# Designing a minibinder against a DnaA C-terminal domain protein

The target is the chromosomal replication initiator DnaA C-terminal domain-containing protein of Aurantimonas coralicida.

Target sequence: MNGPTIRCIQRETAIAFDVPLDAMTERGATRDLTRARHAAMYLARCLTNKSFPVVARCFGRDHATIMYGVDRVRHFHQRDPDFKRRINAAAEAVAKTVK

Starting binder: NLTKAEVDAIVKEIVKENSKKGALIFVKIFVTDLKDAGKDDLADEAKKAFKKYAGYPEDDDEIFNFN

Structure prediction before any mutation:
Amino acid sequence: MNGPTIRCIQRETAIAFDVPLDAMTERGATRDLTRARHAAMYLARCLTNKSFPVVARCFGRDHATIMYGVDRVRHFHQRDPDFKRRINAAAEAVAKTVK
Amino acid sequence: NLTKAEVDAIVKEIVKENSKKGALIFVKIFVTDLKDAGKDDLADEAKKAFKKYAGYPEDDDEIFNFN
């Protein structure tokens, strides 16, 4: 089965979180931009078989930043119902793109 | 502190509430969380439950392998 690409995940997450796609690779640090970026990192971790260094290159970050973002989703962001709603919407949209 | 029965029930609900592709995506996320938490037995139970409820052969090892 061909899984989703990291670029697809970034795009669908940006849509679900109502942020520009460029937020995935740019240095913007507002709360909204940061949580959207962390959501995309988490979905990339779960839905691709790519290593943390490969994921890091797609986000323009080091791999420790990806590891931190994944951890923030698992242990912090998912406590927020708005975040849960948006990341589930992103995952559903990604699912529709998978053959 | 999930049990195998609770894992089975979670996966059953995911399959019931979603399309086949949506259910696969959500179960893949759940399996990855379980594996990353060191709960390999529960991750295996989740995969087994998905095959059961979504109608895949029990021995299909490729459905969660996103190439």

All structures and binding effects here are computed, not measured, and may be mistaken.

## Step 1: K21Y and K28S

Both lysines lie in the binder's second helix. K21 hydrogen-bonds to the backbone of target V98, while K28 bonds to that of target C46 and rests against L47. The pair of edits is predicted to be very damaging, and the variant cannot be placed reliably. Lysine's long, flexible reach may be needed for these bonds. The starting binder remains the working design.

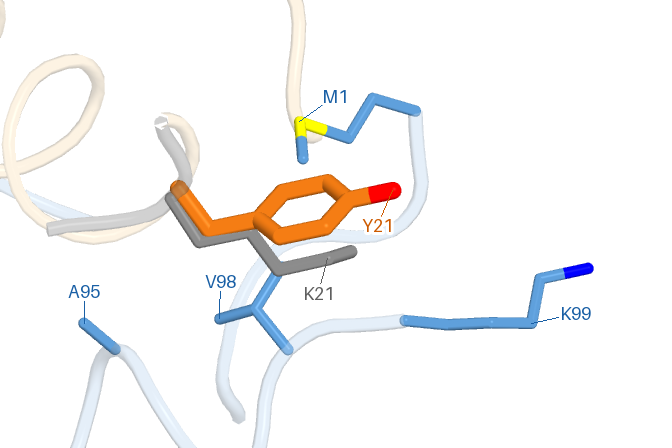
K21Y overlaid on the earlier pose near target M1, A95, V98 and K99, with the old side chain gray, the new one orange and target residues blue. Each close-up shows one of several predicted models, with close polar atoms joined by dashes; a bond that most other predictions lack is treated as absent in the text.

## Step 2: K28Y and D36Y

Binder K28 contacts target C46 and L47, and D36, further along the helix, forms salt bridges with target R45 and R74. The variant is predicted to bind far more weakly, and its pose is uncertain. A neutral tyrosine cannot form salt bridges, which may explain part of the loss.

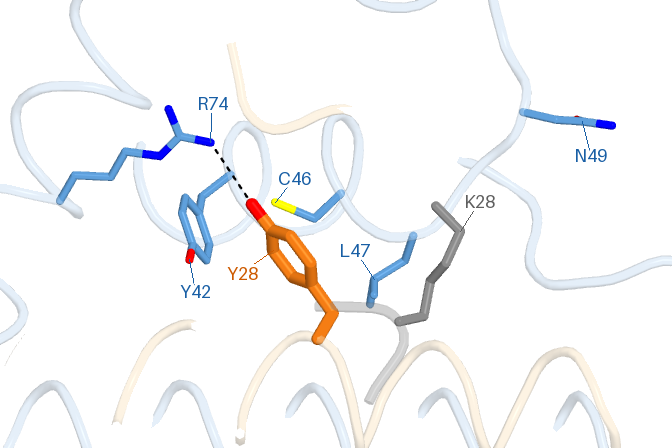
K28Y with target Y42, C46, L47, N49 and R74.

## Step 3: I25F and F30E

In the second helix, binder I25 lies against target L47, A91 and A95, while F30 has no lasting contact with the target. These edits are expected to enhance affinity, and both enter the working design.

F25 keeps L47 and A95, gives up A91, and reaches target M1, P4, V94 and V98. E30 stays off the interface, and binder N67 gains a backbone hydrogen bond with target G3. The larger ring probably fills this hydrophobic patch better, though its effect cannot be separated from that of F30E.

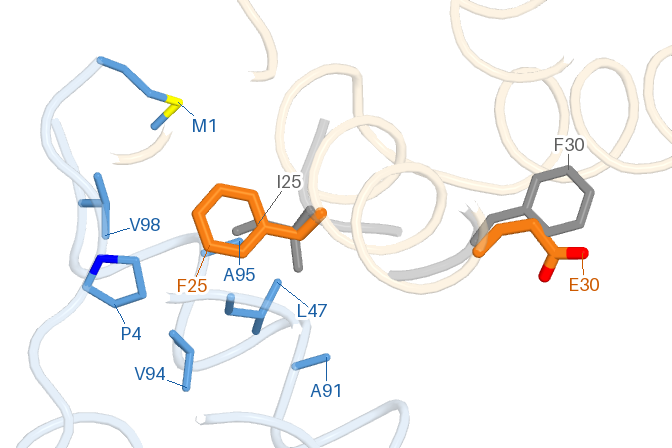
I25F and F30E with target M1, P4, L47, A91, V94, A95 and V98.

## Step 4: G22F and D33N

Binder G22, in the second helix, only grazes target A95. Binder D33 leans on target Y42, hydrogen-bonds to it and forms a salt bridge with R74. The edits are expected to hurt badly, and no trustworthy pose emerges. Asparagine keeps aspartate's size but loses its charge, while a ring at 22 may crowd the target.

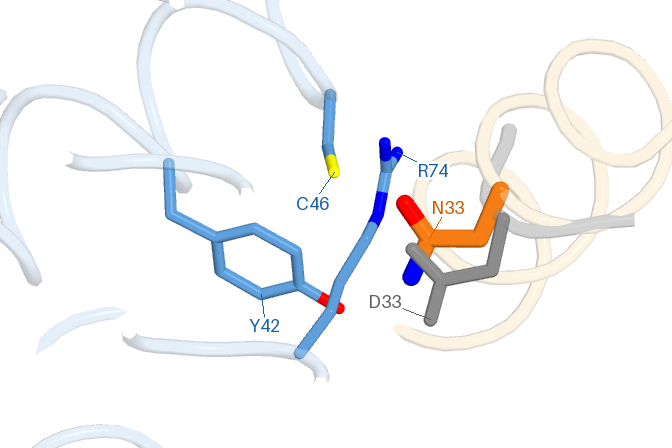
D33N overlaid on the earlier pose, with target Y42, C46 and R74.

## Step 5: N18Y and F26L

Binder N18 sits in a loop and brushes target E92, while F26, in the second helix, rests on target N88. This variant is far inferior by the score, with no dependable placement. Leucine may cover less surface than the ring, but these sparse contacts do not explain so large a drop.

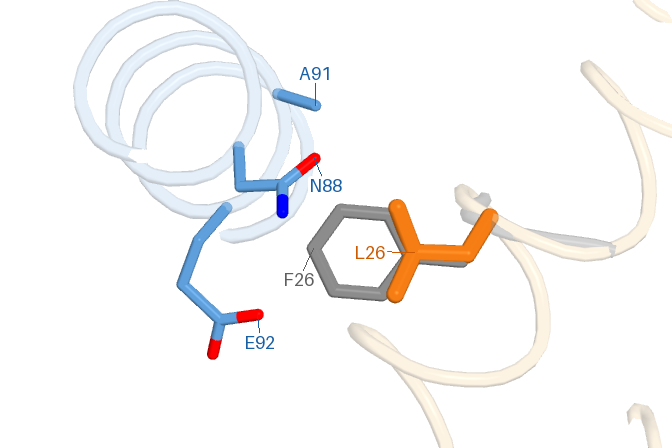
F26L overlaid on the earlier pose, with target N88, A91 and E92.

## Step 6: K21E and F66L

Binder K21 now touches target A95 as well as bonding to V98. Binder F66, in the C-terminal loop, nestles against target M1, G3, P4 and L47, and its backbone bonds to N49. A large reduction in affinity is expected, and the binding mode is unresolved. Glutamate cannot donate lysine's hydrogen bond, and leucine may underfill the ring's site.

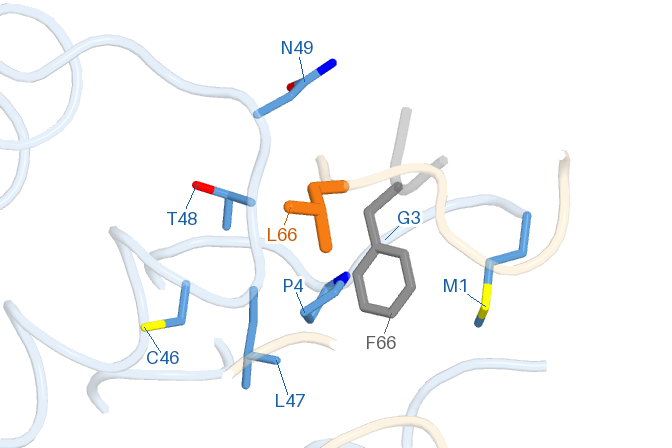
F66L overlaid on the earlier pose, with target M1, G3, P4, L47 and N49.

## Step 7: I29T and D36E

Binder I29, in the second helix, sits against target Y42, C46 and L47, and D36 pairs with target R45 and R74. Although modest chemically, the edits are predicted to be severely damaging, leaving the pose in doubt. Threonine may be too small and polar for this site. Glutamate keeps the charge at 36, so any harm there would more likely come from its length.

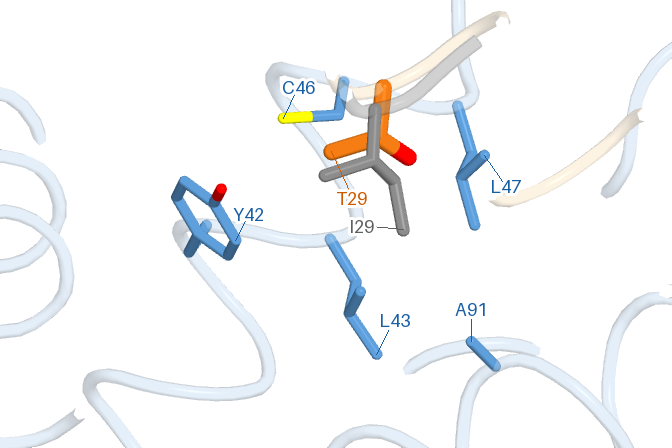
I29T overlaid on the earlier pose, with target Y42, L43, C46 and L47.

## Step 8: V31I and K51R

Neither binder V31, in the second helix, nor K51, in the third, touches the target consistently. The variant is predicted to bind more tightly and becomes the working design. I31 and R51 also stay clear of the target, so contacts do not explain the gain. One or both may steady the binder's own fold.

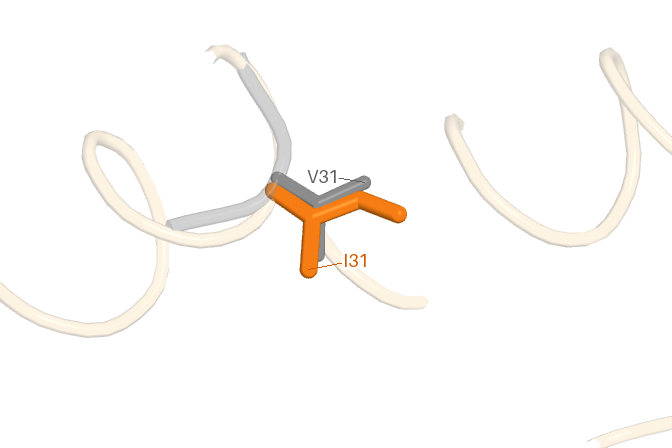
V31I, with no target residue close enough to be drawn.

## Step 9: F26Q and D33Q

Binder F26 now lies against target N88 and A91, while D33 engages target Y42 and R74. The two glutamines are expected to reduce affinity sharply.

Q26 retains only N88. Q33 still bonds to Y42 and touches it, along with target R74 and H77, but the salt bridge is gone. Binder I29 trades target Y42 and L47 for L43, and binder S19 gains a hydrogen bond to target E92. The new contacts apparently cannot repay the lost charge pairing and hydrophobic fit.

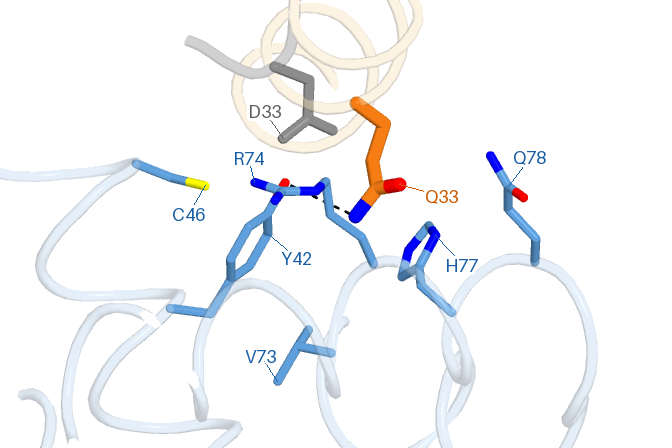
D33Q with target Y42, R74 and H77.

## Step 10: G22E and F26N

Binder G22 skims target A95, and F26 covers target N88 and A91. The variant is predicted to bind much more weakly and has no well-defined pose. Glutamate may be cramped where glycine fits, and asparagine offers little nonpolar surface to A91.

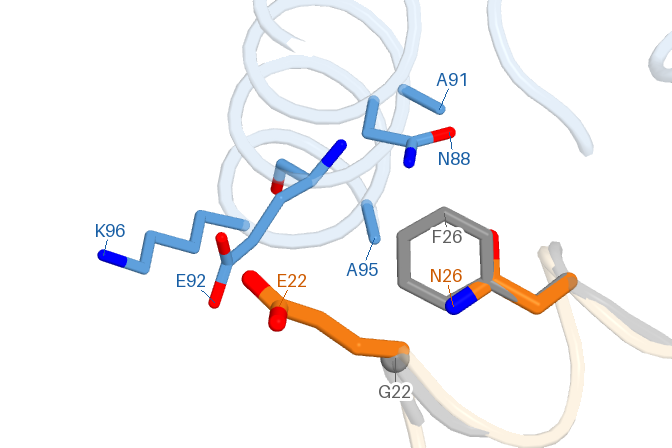
F26N and G22E overlaid on the earlier pose, with target N88, A91, E92 and A95.

## Step 11: F26L and I29E

Binder F26 contacts target N88 and A91, and one helical turn later I29 contacts target Y42, C46 and L47. By the score the result is greatly inferior, and its placement is unreliable. Burying a charge among these largely nonpolar residues is probably costly, though F26L may share the blame.

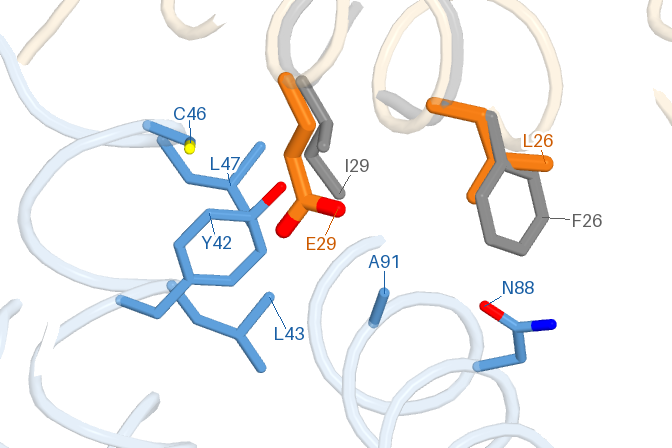
I29E and F26L overlaid on the earlier pose, with target Y42, C46, L47, N88 and A91.

## Step 12: F25K and F26L

Binder F25 fills the patch of target M1, P4, L47, V94, A95 and V98, beside F26 on target N88 and A91. Replacing both rings is expected to hurt greatly, and no clear pose is found. Lysine likely suits the greasy patch poorly, being narrower and charged.

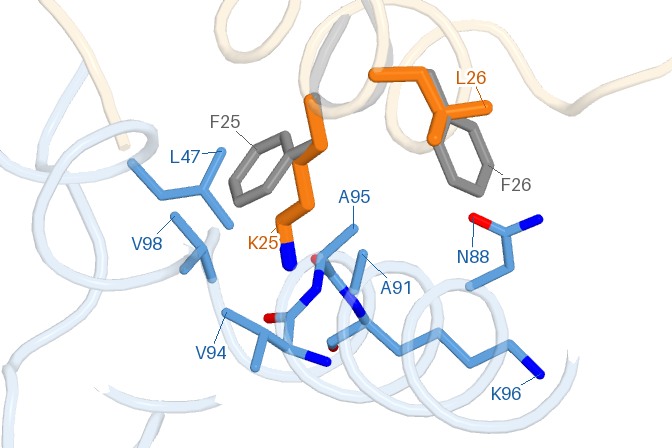
F25K and F26L overlaid on the earlier pose, with target L47, N88, A91, V94, A95 and V98.

## Step 13: I29Y and I63E

Binder I29 fits against target Y42, C46 and L47, while I63, in the C-terminal loop, lightly touches target M1. The combination is predicted to be highly damaging, with an uncertain binding mode. Alongside threonine and glutamate, tyrosine suggests that position 29 is selective for both size and nonpolar character, although none of them is tested alone.

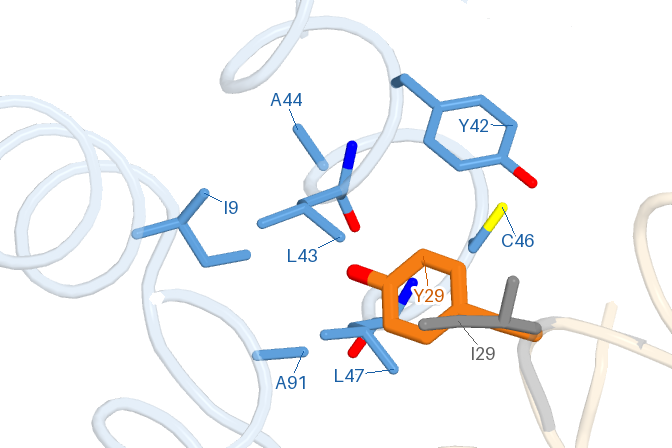
I29Y overlaid on the earlier pose, with target Y42, L43, C46, L47 and A91.

## Step 14: K28Y and N67H

Binder K28 bonds to target C46 and lies along L47. N67, the binder's last residue, makes backbone hydrogen bonds with target M1 and G3 and also bonds to N49. Predicted binding is far weaker, and the variant cannot be positioned with confidence. As in step 2, tyrosine may fail to reproduce lysine's backbone bond, and histidine may fit N49 poorly.

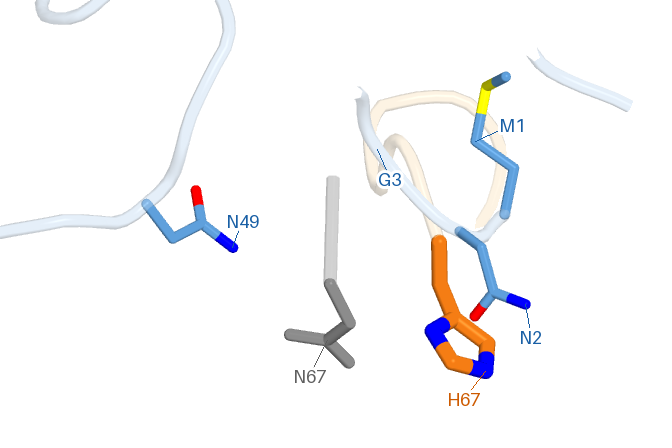
N67H overlaid on the earlier pose, with target M1, N2, G3 and N49.

## Step 15: F26M and I63A

Binder F26 rests on target N88 and A91, and I63 just reaches target M1. These edits are expected to reduce affinity substantially.

M26 keeps only N88, and A63 makes no regular contact. Binder L24 gains target M1 and binder I29 gains target L43, but the tail loosens: binder N65 and N67 lose backbone bonds to target M1 and G3 respectively, and F66 leaves M1. I63 may help position the tail, and methionine may be a poor substitute for a flat ring.

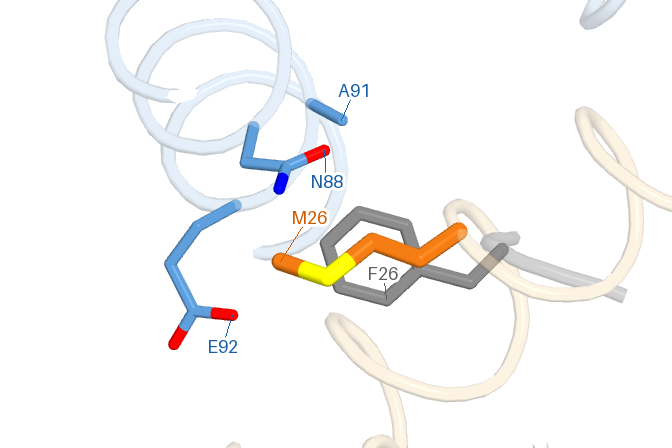
F26M with target N88, A91 and E92.

## Step 16: D33A and N67L

Binder D33 holds target Y42 and R74, and N67 bonds to target M1, G3 and N49. The variant is far inferior by the score.

A33 only brushes Y42, losing the hydrogen bond and salt bridge. L67 keeps the backbone bonds but not the bond to N49, and binder N65 loses its backbone bond to target M1. The missing polar interactions probably account for the decline.

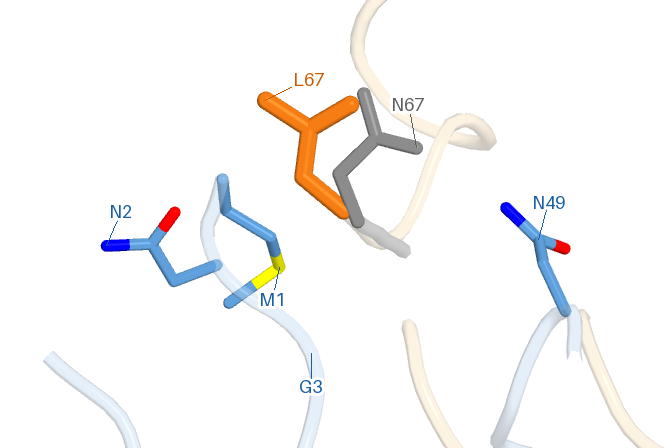
N67L with target M1, N2, G3 and N49.

## What the predictions favor

The best design is the working design from step 8, carrying I25F, F30E, V31I and K51R. It is predicted to bind more tightly than the starting binder, and its interface is modelled with confidence.

Final binder: NLTKAEVDAIVKEIVKENSKKGALFFVKIEITDLKDAGKDDLADEAKKAFRKYAGYPEDDDEIFNFN

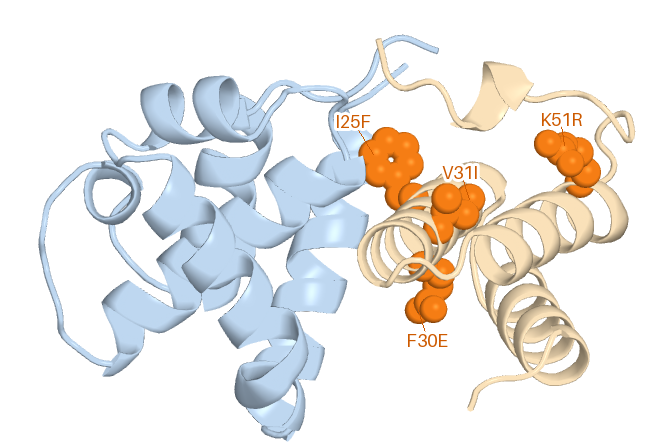
The final complex, with the target pale blue, the binder pale orange and the side chains that differ from the start as orange spheres.

Because every step pairs two edits, preferences at single positions are inferences. The predictions favor a hydrophobic center on the binder's second helix: phenylalanine at 25 for the target patch around P4, L47 and V94, phenylalanine at 26 over target N88 and A91, and isoleucine at 29 against target Y42, C46 and L47.

Polar anchors surround that center. Binder K21 bonds to the backbone of target V98, and binder K28 and T32 to that of target C46. Aspartates at 33 and 36 meet target R74, with the first also engaging Y42 and the second R45. In the binder's tail, N65, F66 and N67 grip the target's N-terminus and N49, with I63 as a possible support.

The predictions argue against charge at 25 or 29, a smaller or bulkier residue at 29, loss of the ring at 26 or 66, and large side chains at 22. They also favor leaving the anchoring lysines, both aspartates and the terminal asparagine in place, since even conservative replacements appear only in variants predicted to bind far more weakly.